# Designing a minibinder against the loops of a reactive intermediate/imine deaminase

A surface made of loops poses a mixed chemical problem. Its exposed backbone groups need hydrogen-bond partners when a binder displaces water, while the nonpolar and charged side chains among them each need a different kind of neighbour. The target here, a reactive intermediate/imine deaminase from Actinomycetes, presents such a surface to a helical minibinder of 89 residues. All structures are computer models, and all effects on binding are predicted from them rather than measured.

Target sequence: MPKTEIRTDEAPTPVAAFSQAVRKGNVLQVAGQVAFDPTGAIVGETVAEQTRQTLRNVNTVLAAAGASMDDVVMLRVYLTDTDHFAEMNEAYGEFMSAPFPARTTVYVGLPKGLLIEIDALAVLGD

Starting binder: SDEYAGLTPEERELFEERPDNPGLLYLMWNFLQAYRRGGRPVTVARLVEAFRRNYRLLARHGASREELREMARQFRSFLRKFRRYARRR

A model of the two together, with the target as the first chain:
């Protein structure tokens, strides 16, 4: 099964050797998104604001593949600070409907100014 | 592999000095991509405003004064090169 690049101008364009998302068969992996708008400006001063922009970018890339959050089986959430968890969860919940995707949340370093990163694994229908 | 492979030699000159800061790199790159497409309104004024927002966020989140000065220098260098690039077109 050949690997297909997913590309959209409605989300930030990668400047390194990676794709916004890749599809192989019924598996779709969305690359880690951060709170950039399409111009590369950081959107949001708080983790809640950045969570919303990050998930908007994830949704934009999913849509370019003909997918939606309903197809997502796993979200990996990367935070810079343990104190951000509750505020992140509140904003994150605005984007979710049951049944919820599985999730892992971990604490990492990110480039200064960025508080959160999220990647998504989707499985598309037969 | 060469992440700049889709750029003309003239366009590659804009990135001769790759920024250390990923936010600045993404800002420069996405601005150039939007300019090349020609179908979206892009202006240097909007780019400068976006840079100032990124700069303030970096300052708030622990960037040193030296890091901020270097980022600003790299941005000004990009603008100077971009203005020459844009005049040729």
């Amino acid at each position: 099964m050949p690997k297909t690049e997913i590309r959209t101008d409605e989300a930030p364009t990668p400047v390194a050797a990676f794709s916004q998302a890749v599809r192989k068969g019924n598996v779709l992996q969305v690359a880690g998104q951060v709170a950039f708008d399409p111009t590369g400006a950081i959107v949001g001063e708080t983790v809640a604001e950045q969570t919303r922009q990050t998930l908007r970018n994830v949704n934009t890339v999913l849509a370019a593949a003909g997918a939606s959050m309903d197809d997502v089986v796993m979200l990996r959430v990367y935070l810079t600070d343990t104190d951000h968890f509750a505020e992140m969860n509140e904003a994150y919940g605005e984007f979710m409907s049951a049944p919820f995707p599985a999730r892992t949340t971990v604490y990492v370093g990110l480039p200064k100014g960025l508080l959160i990163e999220i990647d998504a694994l989707a499985v598309l229908g037969d | 592999s060469d992440e700049y492979a889709g750029l003309t030699p003239e366009e590659r000159e804009l990135f001769e000095e790759r920024p250390d800061n990923p936010g600045l790199l993404y800002l420069m790159w996405n601005f150039l991509q939007a300019y090349r497409r020609g179908g979206r309104p892009v202006t240097v004024a909007r780019l400068v405003e976006a840079f100032r927002r990124n700069y303030r966020l970096l300052a708030r989140h622990g960037a040193s004064r030296e890091e901020l000065r270097e980022m600003a220098r790299q941005f000004r260098s990009f603008l100077r090169k971009f203005r020459r690039y844009a005049r040729r077109r």

Initially, binder helix 2 lies mainly against the target loops around V15 and G40, and helix 3 runs past target I42 and E45 to the loop around K112. Each variant is built on the baseline, the best design so far, and compared with it. Residues belong to the binder unless identified as the target's.

## W29Y and H61F

Predicted affinity decreases when W29Y in helix 2 is combined with H61F in helix 3. In the baseline, W29 rests on target T13 and V15 and hydrogen-bonds to the backbone of target P14, while H61 covers target G113 and L115. The variant cannot be placed reliably, so its contacts are unknown.

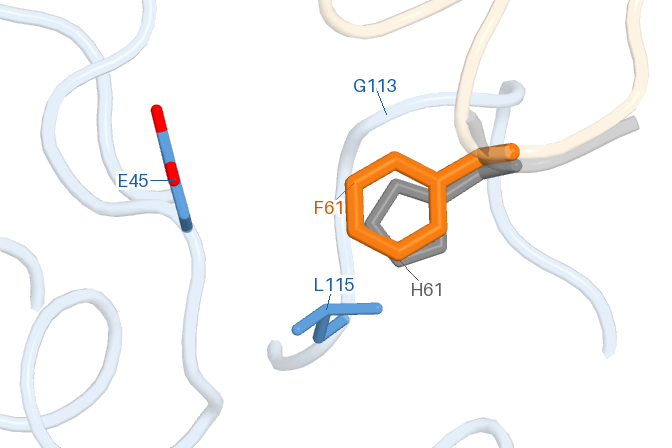
H61F, with the old side chain in gray, the new one in orange and target E45, G113 and L115 in blue. Throughout, dashed lines are the polar contacts of just the one model drawn; the text counts only contacts that most of the models share.

## R40W and A63E

The loop changes R40W and A63E are predicted to be harmless, but are not kept. Neither side chain at position 40 engages the target steadily. E63 lies against target K112, which alanine only grazed, but E67 loses its salt bridge to that lysine, so the effects may cancel.

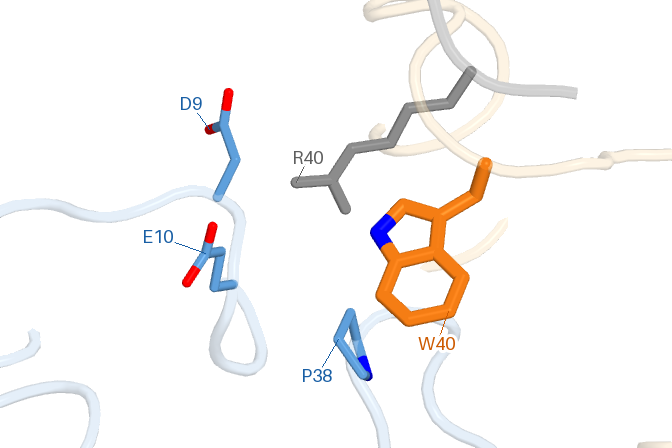
R40W, shown with target D9, E10 and P38.

## N54T and H61F

With N54T and H61F, both in helix 3, the design is predicted to bind worse. N54 hydrogen-bonds to the target backbone at G40 and I42, whereas the shorter threonine only brushes target A41 and I42. F61 preserves the packing on target G113 and L115. Lost reach at position 54 is a plausible cause, though either change could contribute.

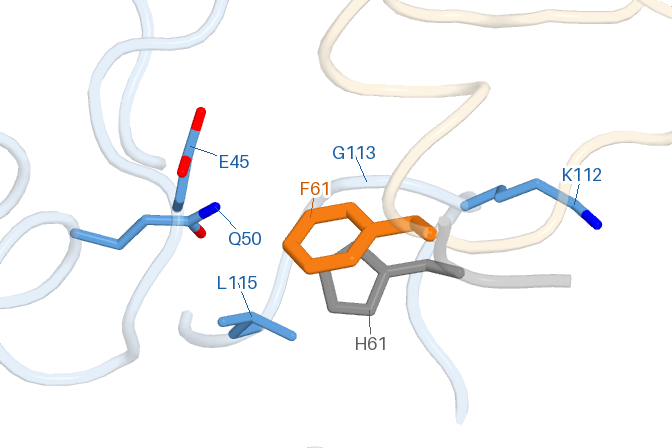
H61F, shown with target E45, K112, G113 and L115.

## R37H and N54V

R37H in helix 2 and N54V in helix 3 give a predicted loss. R37 forms a salt bridge with target D9, which a shorter, mostly neutral histidine is unlikely to reproduce, and valine lacks the hydrogen-bonding amide of N54. No dependable model of the complex is available to test either explanation.

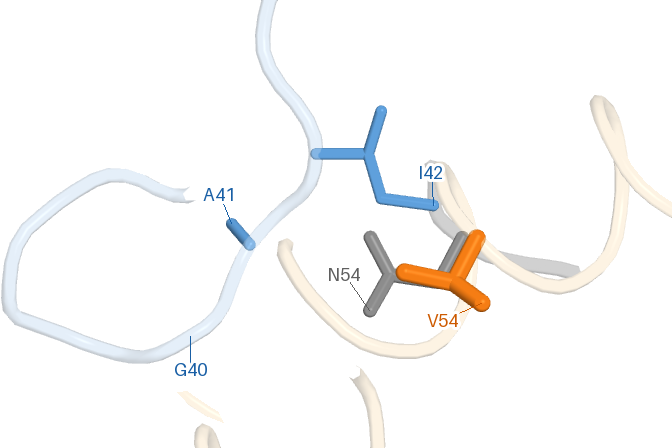
N54V, with the variant overlaid on the earlier pose beside target G40, A41 and I42.

## W29Y and N54A

Pairing W29Y with N54A sharply decreases predicted affinity. Both original side chains hydrogen-bond to the target backbone, on different loops. Disturbing helices 2 and 3 together may explain the size of the loss, but the variant's placement is uncertain.

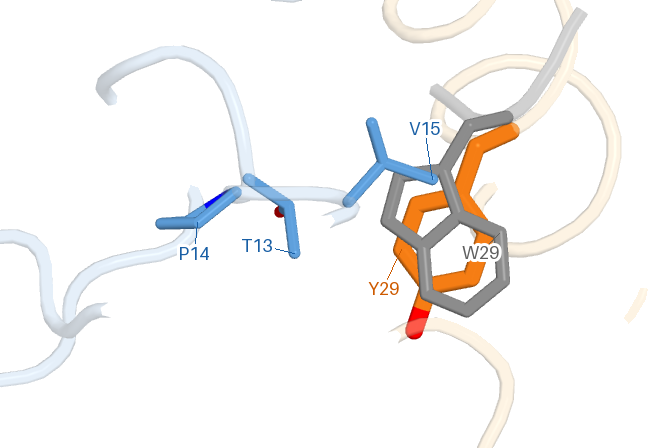
W29Y, with the variant overlaid on the earlier pose beside target T13, P14 and V15.

## L25R and H61Y

The combination of L25R in helix 2 and H61Y is predicted to be harmful. Arginine puts a charge where leucine meets the nonpolar target V15, and tyrosine needs more room than histidine beside target G113 and L115. Without a reliable pose, both remain only possible causes.

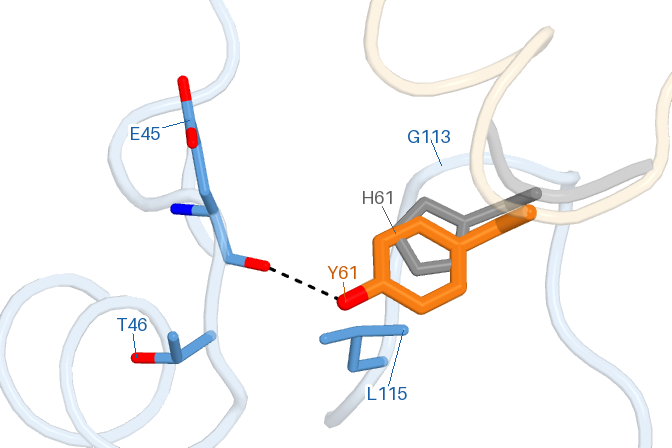
H61Y, shown with target E45, T46, G113 and L115.

## W29G and L57I

Predicted affinity holds steady with W29G and the helix 3 change L57I, and the baseline stays. Glycine gives up nearly all of the tryptophan's contact. I57 keeps target I42 and E45 and adds target G113, while R56 and H61 gain polar contacts with target E45. Gains along helix 3 may therefore offset losses along helix 2.

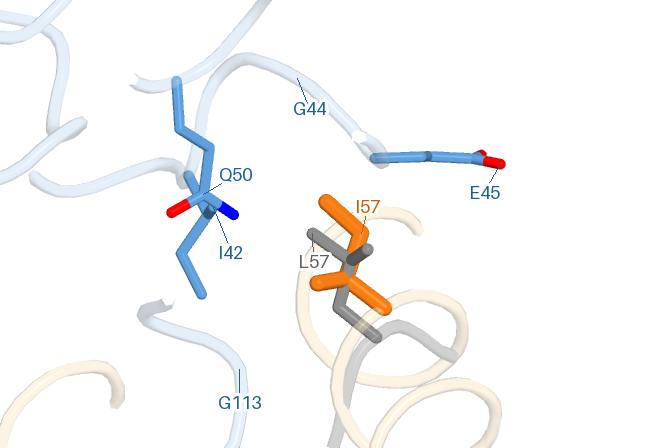
L57I, shown with target I42, E45 and G113.

## S1K and L25F

A predicted loss follows from S1K, at the N-terminus, together with L25F. S1 has no stable contact, whereas L25 sits against target V15, where a rigid ring may fit less well. This is tentative, since the variant has no trustworthy bound model.

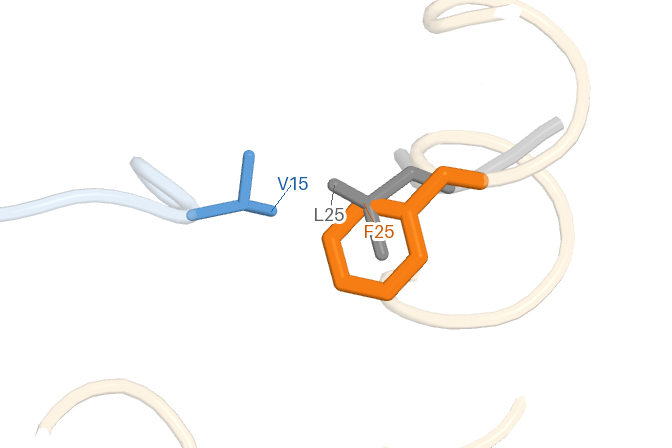
L25F, shown with target V15.

## R37Y and H61R

The variant carrying R37Y and H61R is predicted to bind far worse. It removes the charge paired with target D9 and replaces the compact ring over target G113 and L115 with a long cation. How it would sit on the target is unresolved.

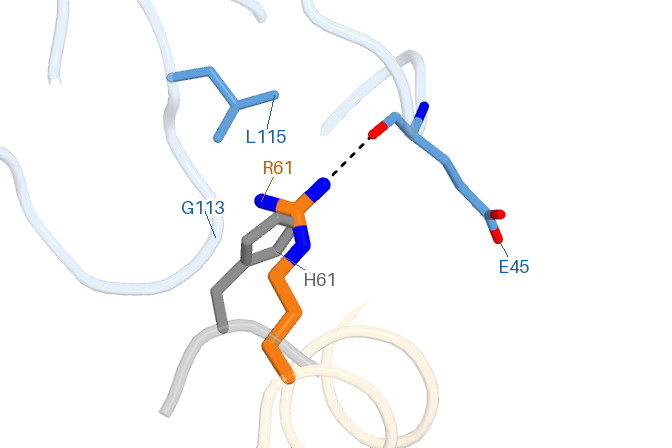
H61R, shown with target E45, G113 and L115.

## N54Y and R60Q

N54Y and R60Q, both in helix 3, leave predicted affinity about the same and are not adopted. Tyrosine loses the hydrogen bonds to the target backbone but still leans on target I42, and glutamine gives up the salt bridge to target E45. New packing, of N30 on target G40 and L57 on target G113, may compensate. Those polar contacts thus appear replaceable.

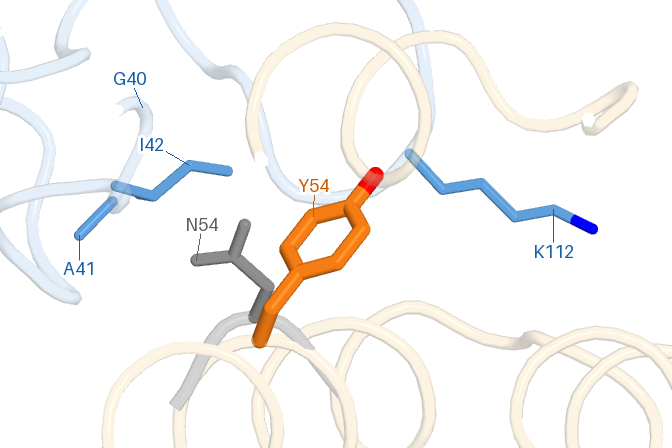
N54Y, shown with target G40, A41, I42 and K112.

## L27T and R37N

Predicted affinity decreases with the helix 2 changes L27T and R37N. Threonine offers less nonpolar surface than the leucine lying on target G40, and asparagine cannot form a salt bridge with target D9. Both also favor helices less, but the pose is too uncertain to establish a cause.

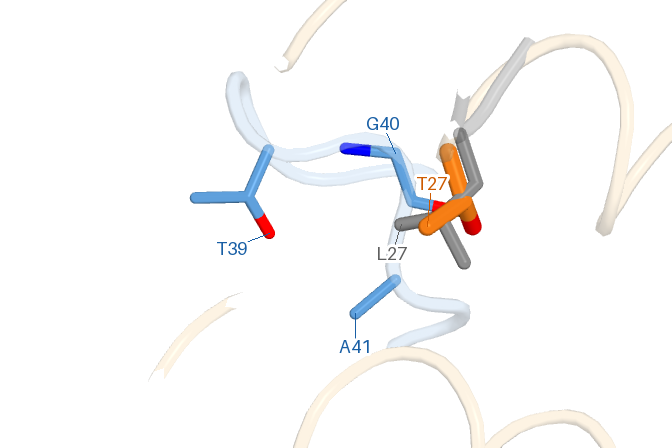
L27T, shown with target T39, G40 and A41.

## W29F and M71F

W29F with M71F in helix 4 gives a predicted gain and becomes the baseline. F29 still covers target T13 and V15, although the hydrogen bond to target P14 is gone. Position 71 has no steady target contact before or after, so any effect there is probably indirect. Elsewhere, R56 gains a salt bridge to target E45, H61 bonds to that residue's backbone and A63 meets target K112, while N30 and R37 lose some packing. The binder may be settling toward helix 3, though neither change can be credited alone.

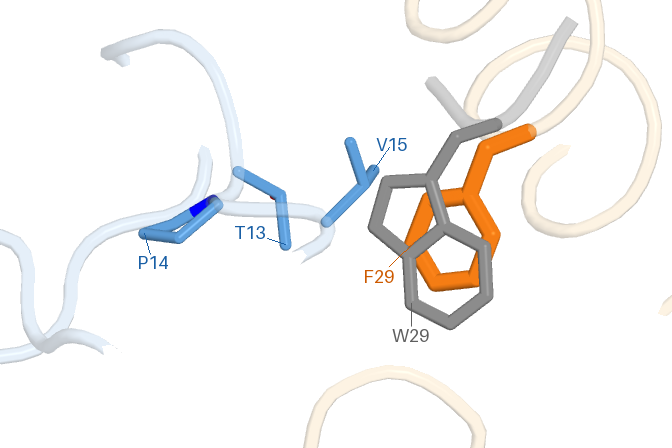
W29F, shown with target T13, P14 and V15.

## R18W and G23V

With R18W in a loop and G23V in helix 2, predicted affinity increases greatly, and both are carried forward. G23 scarcely reaches the target, whereas valine nestles against target F36, I42 and L114. W18 loses the arginine's hydrogen bond to the backbone of target V15 and only skims that residue. Burial of the hydrophobic cluster by valine is thus the likelier source of the gain.

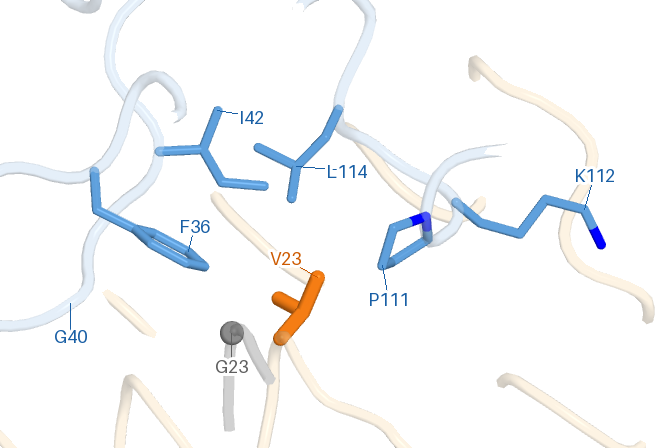
G23V, shown with target F36, G40, I42 and L114.

## V23G and P41T

V23G and the loop change P41T bring a large predicted loss. Glycine gives up the packing on target F36, I42 and L114, and N30 loses its hold on target P12 and T13. Position 41 makes no lasting contact in either form, which strengthens the inference that V23 matters.

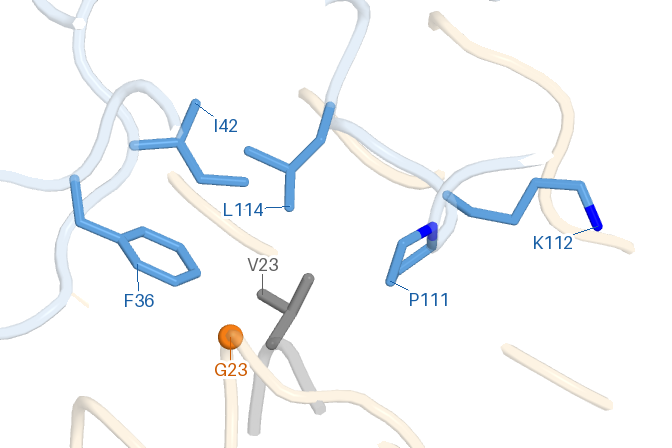
V23G, shown with target F36, I42 and L114.

## E3P and W18R

The loop changes E3P and W18R are together predicted to be helpful, and this variant becomes the baseline. E3 has no stable contact in the preceding baseline, but proline lies against target V15 and A16, where its rigid, nonpolar ring plausibly suits the small hydrophobic side chains. The restored R18 makes no steady contact, suggesting that W18 was not needed for the earlier gain.

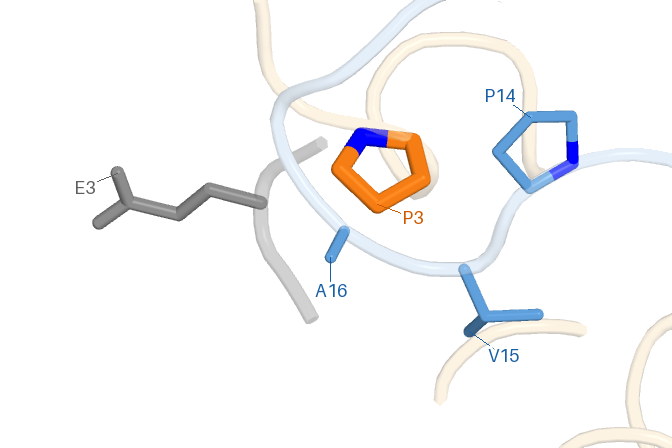
E3P, with the old binder overlaid on the new pose beside target P14, V15 and A16.

## N30H and R60H

Introducing N30H in helix 2 and R60H in helix 3 is predicted to be very harmful. H30 retains the asparagine's contacts with target P12, T13 and T39, including the backbone hydrogen bond. H60 loses the salt bridge to target E45, but that loss was tolerated in the R60Q variant. F31 also loses its backbone hydrogen bond to target T39, hinting that the bulkier H30 may disturb the local fit.

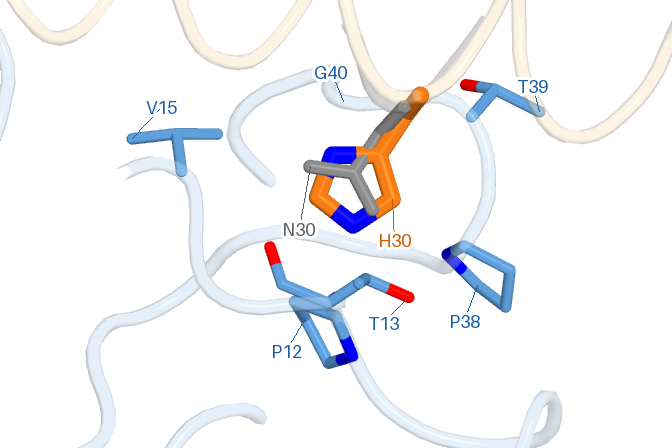
N30H, shown with target P12, T13 and T39.

## Y26M and R37L

Y26M and R37L, both in helix 2, produce no clear predicted gain or loss, so the baseline stands. Methionine keeps the tyrosine's contact with target V15 and F36, though not P14. Leucine still touches target D9 without a salt bridge. Neither the ring nor the charge appears essential.

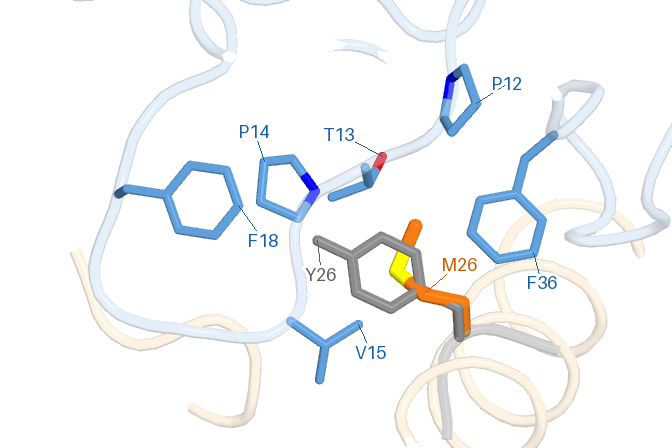
Y26M, shown with target P14, V15 and F36.

## F29Y and H61R

Predicted affinity decreases steeply with F29Y and H61R. Both new side chains keep their predecessors' contacts, so these do not explain the result. Elsewhere, V23 parts from target F36, N54 from target A41 and A63 from target K112, suggesting that accommodating the larger residues loosens the wider interface.

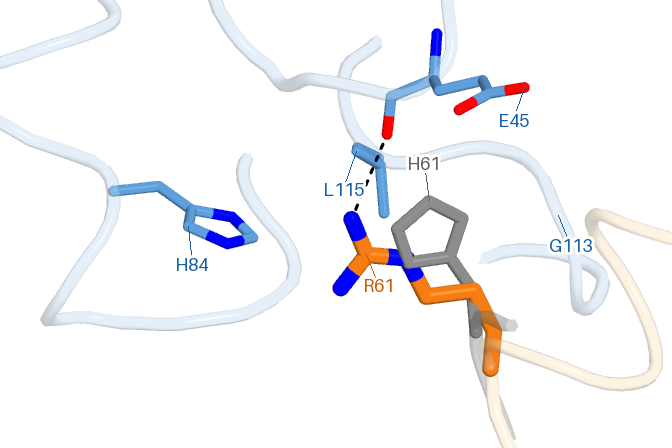
H61R, shown with target E45, H84, G113 and L115.

## L27Y and A50D

L27Y together with A50D in helix 3 is predicted to bind much worse. Tyrosine extends the contact from target G40 to A41, and R46 gains a salt bridge to target D37, while D50 only grazes target T39 and A41. However, R53 and N54 lose hydrogen bonds to the target backbone at I42 and G40, respectively. Added bulk or a poorly solvated charge may unseat helix 3 from this loop.

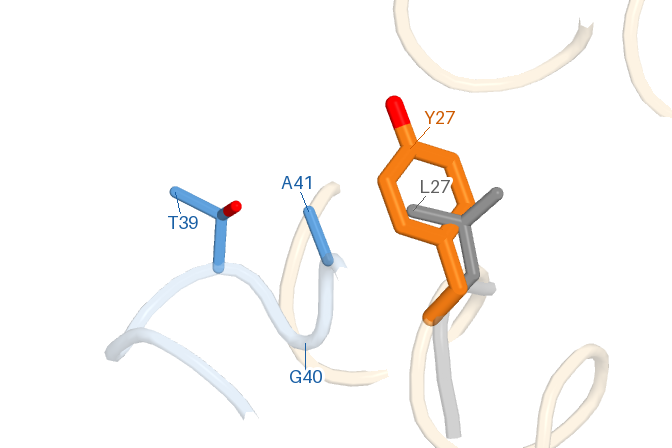
L27Y, shown with target T39, G40 and A41.

## The design with E3P, G23V, W29F and M71F

The best design overall carries E3P, G23V, W29F and M71F, with position 18 back to arginine. Its interface is modelled with confidence, and it is predicted to bind far better than the start.

Final binder: SDPYAGLTPEERELFEERPDNPVLLYLMFNFLQAYRRGGRPVTVARLVEAFRRNYRLLARHGASREELREFARQFRSFLRKFRRYARRR

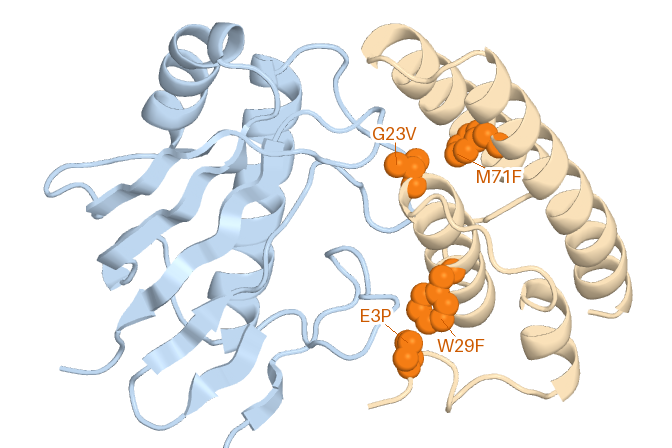
The final complex, with the target in pale blue, the binder in pale orange and the side chains changed from the start as orange spheres.

## What this target wants from a binder

The predictions favor nonpolar side chains on the hydrophobic parts of these loops. The best-supported case is valine at position 23, against target F36, I42 and L114. Around target V15, they favor proline at 3, leucine at 25 and phenylalanine at 29, with either tyrosine or methionine at 26.

For the exposed target backbone, the models favor compact polar residues: N30 at target T13, N54 at target G40 and I42, and H61 at target E45. Tyrosine is tolerated at 54 alongside R60Q, whereas variants with threonine, valine or alanine there all show predicted losses. Salt bridges seem more negotiable, since those of R37, R60 and E67 each disappear in a variant with about unchanged predicted affinity.

Because the changes come in pairs, blame for any single one is an inference. With that limit, the predictions argue against glycine at 23, tyrosine at 29, histidine at 30, aspartate at 50, and the replacements tried for L25, L27 and H61. They favor filling open hydrophobic space while preserving the close fit to the target backbone.